# Mutating a minibinder against a Bacteroidota sorting-domain protein

The starting design was a 93-residue minibinder that laid a helix and a strand against its target, a secretion system C-terminal sorting domain-containing protein from unclassified Bacteroidota.

Target sequence: MDQELDPGTHRFRLQQKDLDGSTSLSGVETVDVGLDEAVRLSTPAPNPTTGTATLEFGVKTSTEVTVSVYNVLGQRVQTLYQGTPQADQVRDVTVDASSLPSGVYFVRMKADGQTATQRLTVVR

Starting design: SLSFAEQIRQELLEQFLRAMVRIVRRRYDAAVEEARRRPPEQYGKVLLIVTLLNQPNAVRAAGRRLRREFPDARVVQDGSEFTLTLDQARILQ

Predicted complex (target, then binder):
């Protein structure tokens, strides 16, 4: 789509041409774009799920990330990811709900002291 | 119904456009202020030329944004280059 921009450094040139035809140039400008929040975690899809559900996540700064599934008692029932992803890169994780009883679960992402949580409903 | 990745890339486009407009606005306002100091017999047309250097997917959006943000300038596009014409007689009327 021609309405999107990738993360990273982007450049444009700005020039001024004055009345006498001379250029009073400000030169090449740089703009860095990237995630504004330390952690980003998508909603799960599908939700509710009968088998699997996928979430996407990203971090502003490359740091240790854990993404896990918790039941309503706060017990961790799956670990979906543990590693150090690159900053600004969107990654997928998949919940295997085939091994989970029907109910409400929480997918929690933790990175650099920050958390993001999404609710997942498993139906069977 | 945008995917998560698409939403992020559109947010990044908005970050870029806001930064670009801020930089161009500062130069535009300086050019208007310089024109206020000129005697009217020296009025003419000053050009601000904005060239996107490596953002092919942002060109259409940048053009729309420049026209919206600088309605008193005529904006002419040639590829990734946008020429904003500042007609001093018109702006200072």
């Amino acid at each position: 789509m021609d309405q999107e921009l990738d993360p990273g450094t982007h450049r444009f040139r700005l020039q001024q041409k004055d009345l006498d035809g001379s250029t009073s140039l400000s030169g090449v400008e740089t703009v860095d774009v990237g995630l504004d929040e330390a952690v980003r975690l998508s909603t799960p899809a599908p939700n509710p799920t009968t088998g699997t559900a996928t979430l996407e996540f990203g971090v502003k700064t490359s740091t240790e990330v854990t993404v896990s599934v918790y039941n309503v008692l706060g017990q961790r029932v799956q670990t979906l990811y543990q590693g150090t992803p690159q900053a600004d890169q969107v990654r997928d994780v998949t919940v295997d709900a085939s091994s989970l009883p029907s109910g409400v679960y929480f997918v929690r992402m933790k990175a650099d002291g920050q958390t993001a949580t999404q609710r997942l409903t498993v139906v069977r | 119904s945008l995917s998560f990745a698409e939403q992020i890339r559109q947010e990044l486009l908005e970050q870029f456009l806001r930064a670009m407009v801020r930089i161009v606005r500062r130069r535009y306002d300086a050019a208007v202020e310089e024109a206020r100091r000129r005697p009217p017999e020296q009025y003419g047309k000053v050009l601000l030329i904005v060239t996107l250097l490596n953002q092919p997917n942002a060109v259409r959006a940048a053009g729309r944004r420049l026209r919206r943000e600088f309605p008193d300038a005529r904006v002419v596009q040639d590829g990734s280059e946008f020429t904003l014409t500042l007609d001093q007689a018109r702006i200072l009327q």

The binder's first helix set F4 beside target F57 and V90, while L12, L13, F16, M20 and I23 covered a largely hydrophobic surface including target L5, P7, F12, V31 and V33. Binder residues 47, 49, 51 and 53 made backbone hydrogen bonds along the target strand spanning R11 to K17.

All structures and outcomes came from computational prediction, with nothing measured in a laboratory. Each trial mutated the template, meaning the best design so far, and was compared with it.

## 1. F4->N/I23->R/I49->Q

With F4->N/I23->R/I49->Q, predicted affinity was about the same, and the template stayed. N4 gave up the phenylalanine's contacts, R23 formed a salt bridge with target E29, and Q49 kept its backbone bond. The bridge and new contacts from binder I8 may have offset the lost ring.

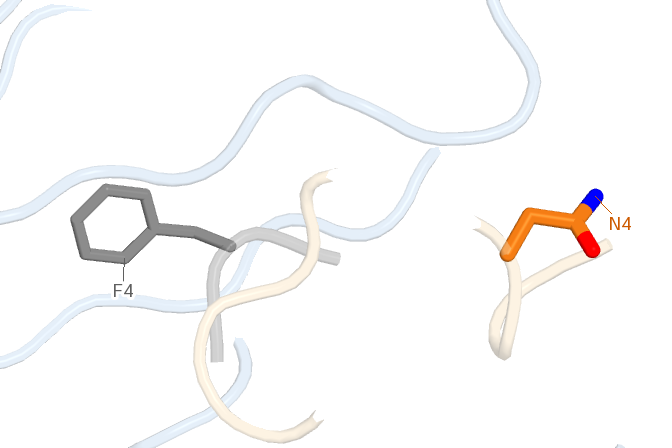
F4->N with the old binder overlaid on the new pose, old side chain gray and new orange; target residues, blue in close-ups, are too distant to appear here. Dashes in these pictures mark polar contacts in a single prediction; the text counts only contacts that most of the models share.

## 2. L12->R/Q15->Y/I23->N

Predicted binding was far weaker after L12->R/Q15->Y/I23->N. Binder positions 12 and 15 both lost hold of target G34, the latter giving up a hydrogen bond, while N23 kept the isoleucine's neighbors. Placing a charge beside target P7 and V33 may also have hurt, but this trial could not separate the causes.

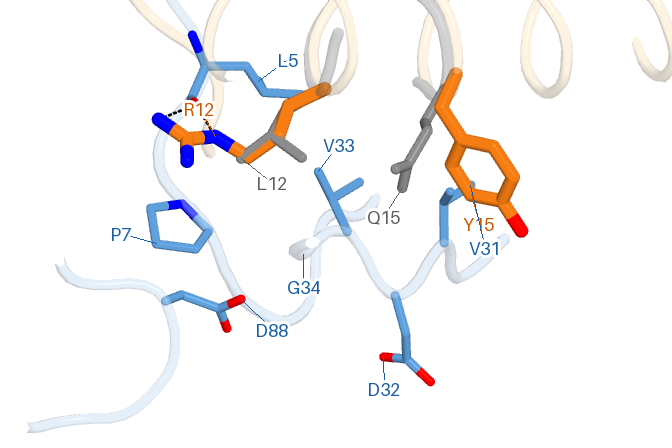
L12->R and Q15->Y among target residues including P7, V31, V33 and G34.

## 3. L47->V/R64->Q/Q88->M

L47->V/R64->Q/Q88->M left predicted affinity essentially unchanged and was not kept. V47 preserved the backbone bond to target K17, and position 64 remained peripheral. M88 lost contact with target L19, which gained a backbone bond to binder K45.

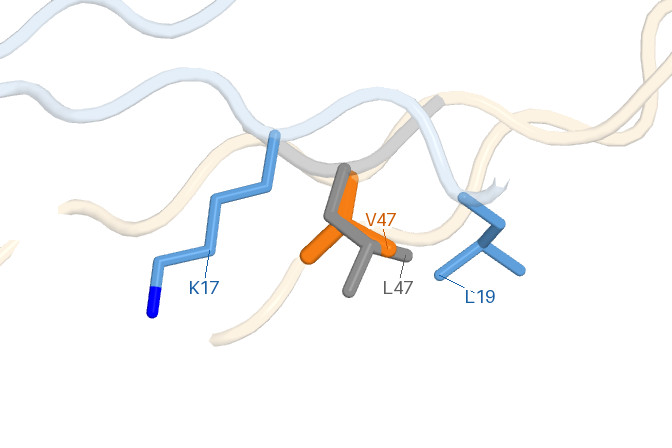
L47->V beside target K17 and L19.

## 4. R64->E

R64->E made no appreciable difference to predicted binding, so the template stood. Both side chains only grazed target Q3, which probably explains why even a charge reversal was tolerated.

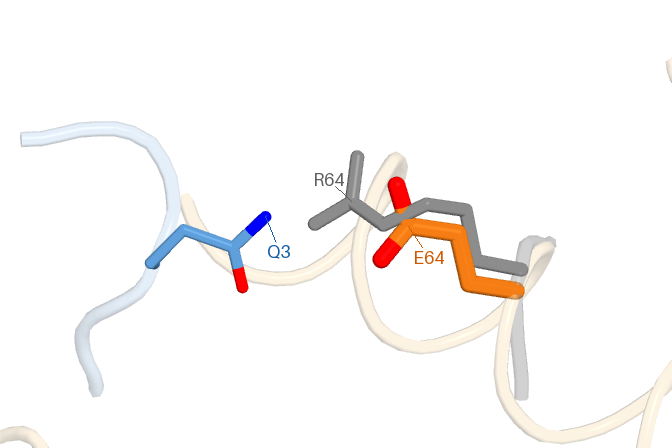
R64->E near target Q3.

## 5. L48->K/I49->V/Q55->D

The modelled interface deteriorated with L48->K/I49->V/Q55->D. The strand pairing slipped by one residue, with target Q15 and K17 now bonding to binder positions 48 and 46. Binder Q55 had touched target L5 and H10 and hydrogen-bonded to the R11 backbone, whereas D55 sat near the like-charged target E4. Either disturbance could have contributed.

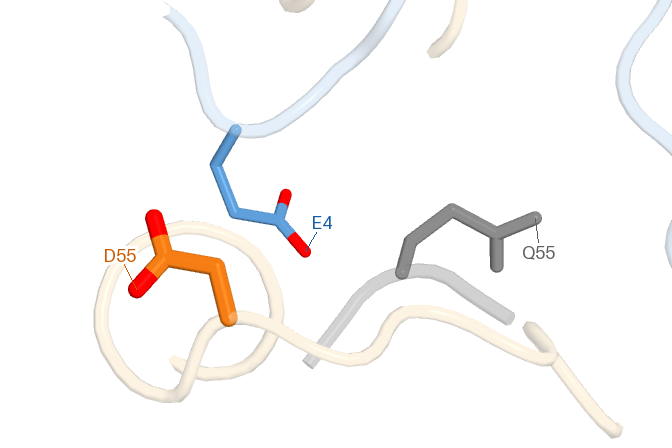
Q55->D near target E4, with the old binder overlaid on the new pose.

## 6. T51->I/L52->F/Q55->W

T51->I/L52->F/Q55->W gave a poorer predicted binder. I51 retained its backbone bond and F52 reached target F12, but W55 made no lasting contact. Both trials replacing Q55 lost its bond to target R11, suggesting that the amide was useful, although neither tested it alone.

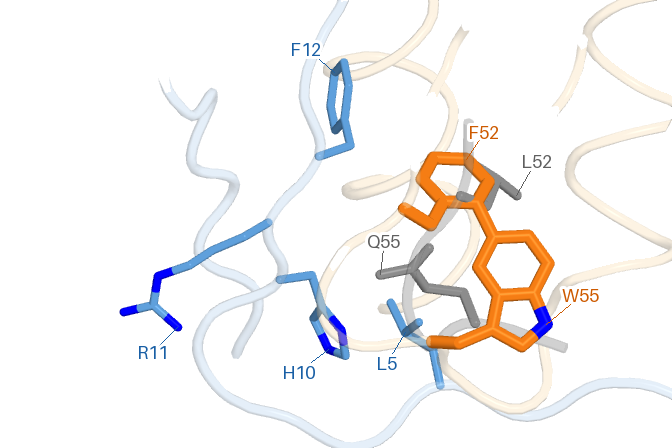
Q55->W and L52->F with target L5, H10, R11 and F12.

## 7. E6->Q/A31->V/L53->E

Predicted affinity was higher with E6->Q/A31->V/L53->E, and this design became the template. Q6 removed a negative charge next to target E4. E53 replaced leucine's nonpolar contact with target R13 by a salt bridge and kept the backbone bond to R11. Binder V31, like the alanine, hardly reached the target. Better charge matching is a plausible explanation, though no mutation was isolated.

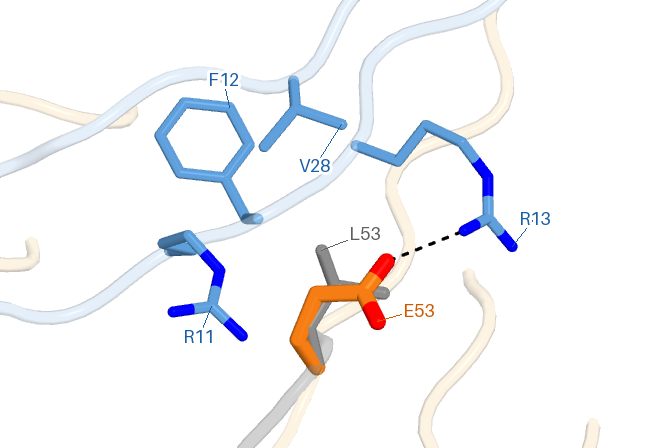
L53->E with target R11, F12, R13 and V28.

## 8. L12->F

L12->F made predicted binding stronger and was carried into the template. Leucine had rested against target P7, V33 and G34. Phenylalanine kept these neighbors and added L5 and L35, so the larger ring apparently filled this hydrophobic site more completely.

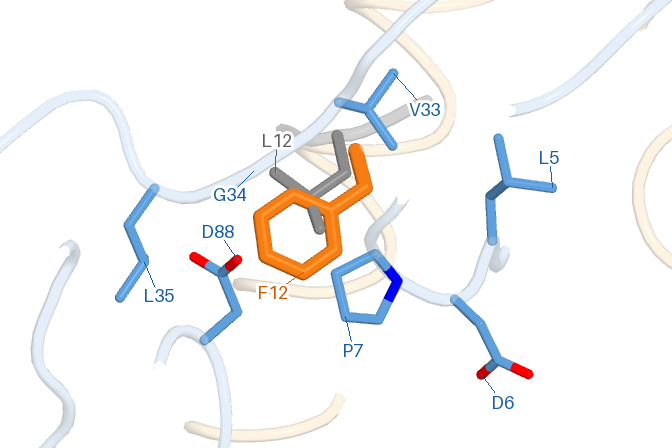
L12->F among target residues including L5, P7, V33, G34 and L35.

## 9. R64->M

Predicted affinity held level with R64->M, which was not adopted. Arginine's faint contact with target Q3 disappeared. As with glutamine and glutamate earlier, the side chain here seemed too peripheral to matter.

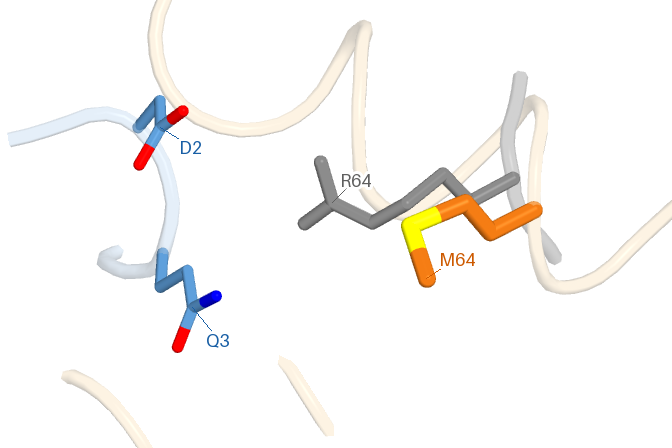
R64->M near target D2 and Q3.

## 10. F16->A

F16->A produced a far poorer predicted binder. The ring had nestled among target L5, H10, F12 and V31, a patch that alanine's methyl group scarcely reached. Removing it probably left a gap in the middle of the hydrophobic interface.

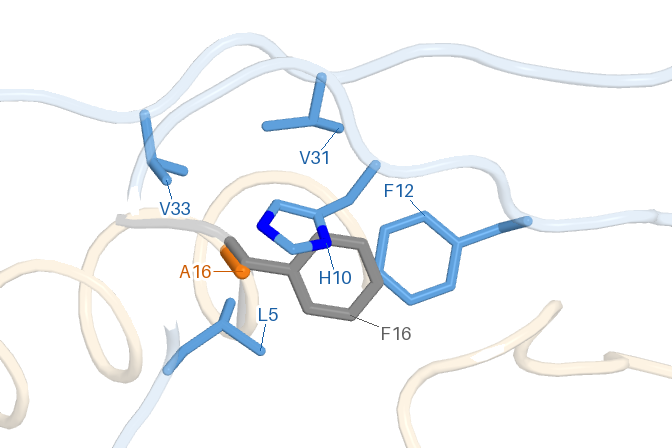
F16->A with target L5, H10, F12, V31 and V33.

## 11. R9->Y/F12->I/A58->P

After R9->Y/F12->I/A58->P, predicted affinity was much lower. Y9 lost the salt bridge to target E4 and the backbone bond to L5, and I12 no longer reached target L35. P58 gained contact with target L5, but proline can strain a helix. Any of these might have contributed.

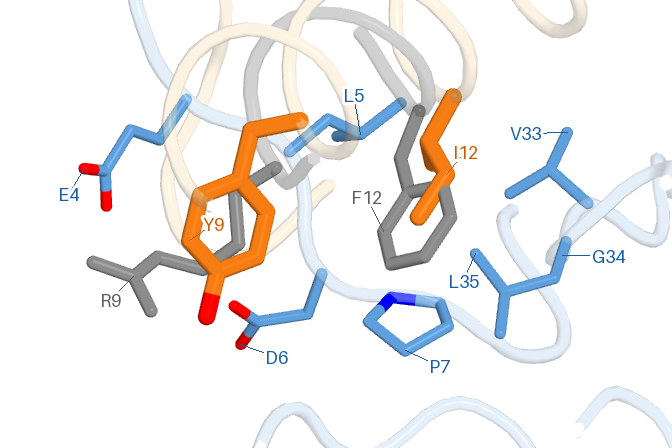
F12->I and R9->Y with target residues including E4, L5, P7 and L35.

## 12. Q15->Y

The modelled interface deteriorated sharply with Q15->Y. Tyrosine kept contact with target V33 and added V31, but lost glutamine's hydrogen bond to the G34 backbone. Extra nonpolar contact apparently could not replace that well-placed bond. This mutation may therefore explain much of the decline in trial 2.

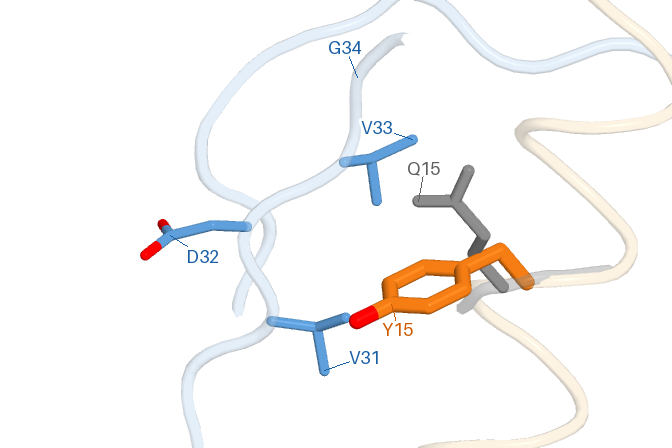
Q15->Y beside target V31, D32, V33 and G34.

## 13. R27->Q

R27->Q was a comparable predicted binder, and the template kept arginine. Glutamine preserved the hydrogen bond to target Q16 while trading contact with L14 for L25, suggesting that a positive charge was unnecessary here.

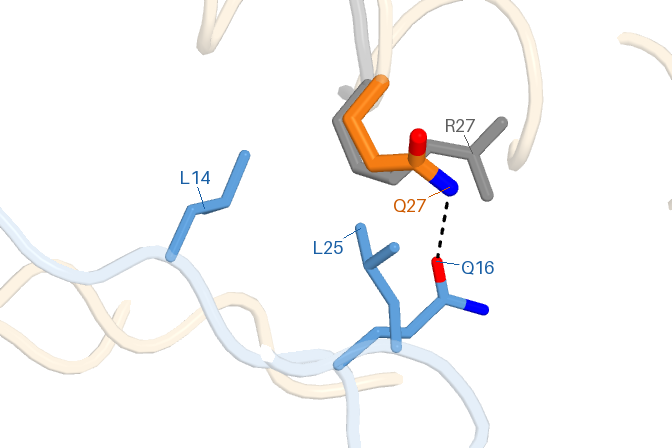
R27->Q with target L14, Q16 and L25.

## 14. L13->R

Predicted binding became far weaker with L13->R. Leucine had lain against target Q3, E4 and L5, whereas arginine offered only a hydrogen bond to the Q3 backbone. Binder R9 also lost its backbone bond to target L5, so leucine may have helped hold this loop in place.

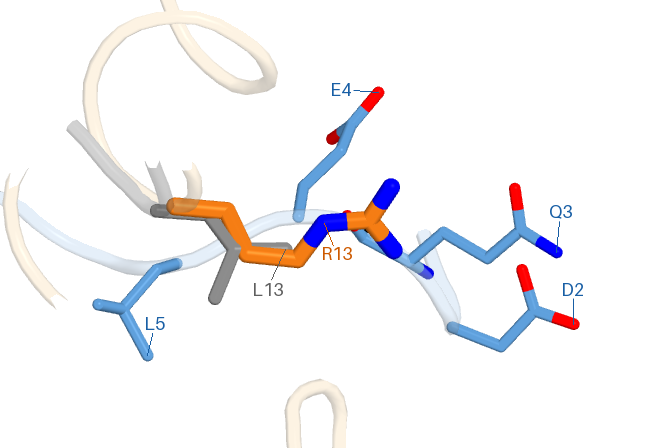
L13->R beside target D2, Q3, E4 and L5.

## 15. L13->Q/T51->K/A61->G

L13->Q/T51->K/A61->G lowered predicted affinity. Q13 only brushed the target loop, K51 kept its backbone bond, and G61 lost a marginal contact with target D2. Binder R9 and E53 lost their backbone bonds to the target. The result again fit a preference for leucine at position 13, though the other mutations may have shared the cost.

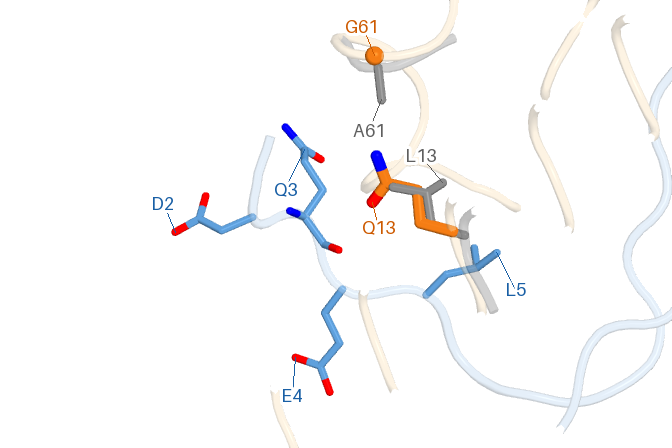
L13->Q and A61->G with target D2, Q3, E4 and L5.

## 16. E11->Q

With E11->Q, predicted binding was weaker. Glutamine removed a like-charge pairing with target D36 but reduced the salt bridge with target R40 to a hydrogen bond. The attraction had seemingly outweighed the repulsion.

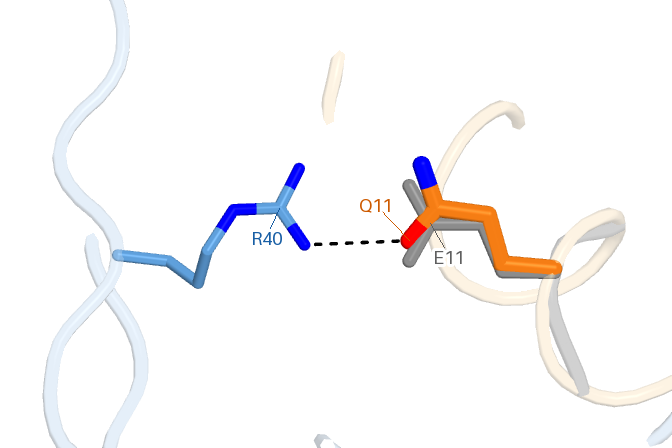
E11->Q beside target R40.

## The final design

The best design came from trial 8 and carried E6->Q/L12->F/A31->V/L53->E. It was a far better predicted binder than the start, with a confidently modelled interface.

Final sequence: SLSFAQQIRQEFLEQFLRAMVRIVRRRYDAVVEEARRRPPEQYGKVLLIVTLENQPNAVRAAGRRLRREFPDARVVQDGSEFTLTLDQARILQ

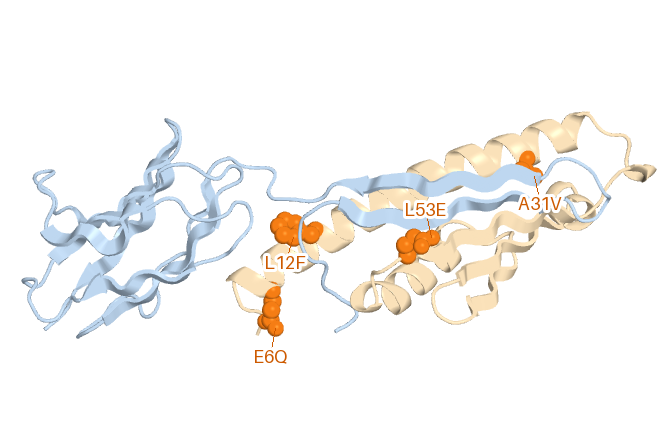
The final complex, with the target pale blue, the binder pale orange and side chains that differ from the start as orange spheres.

## What this target wants from a binder

The predictions favored a hydrophobic helix face, with phenylalanine at binder positions 12 and 16 and leucine at 13, all meeting around target L5. Beside it, they favored binder Q15 bonding to the target G34 backbone and binder E11 pairing with target R40. Single mutations supported each of these choices.

Combined mutations gave less direct support for a neutral residue at binder position 6 and arginine at 9, both near target E4, for glutamate at 53 opposite target R13, and for glutamine at 55. They also suggested keeping the strand pairing in register. Binder position 64 tolerated varied chemistry, and 27 accepted glutamine.

The predictions argued against shrinking binder F16 to alanine, putting charged or polar residues at 13, placing tyrosine at 15, or neutralizing E11.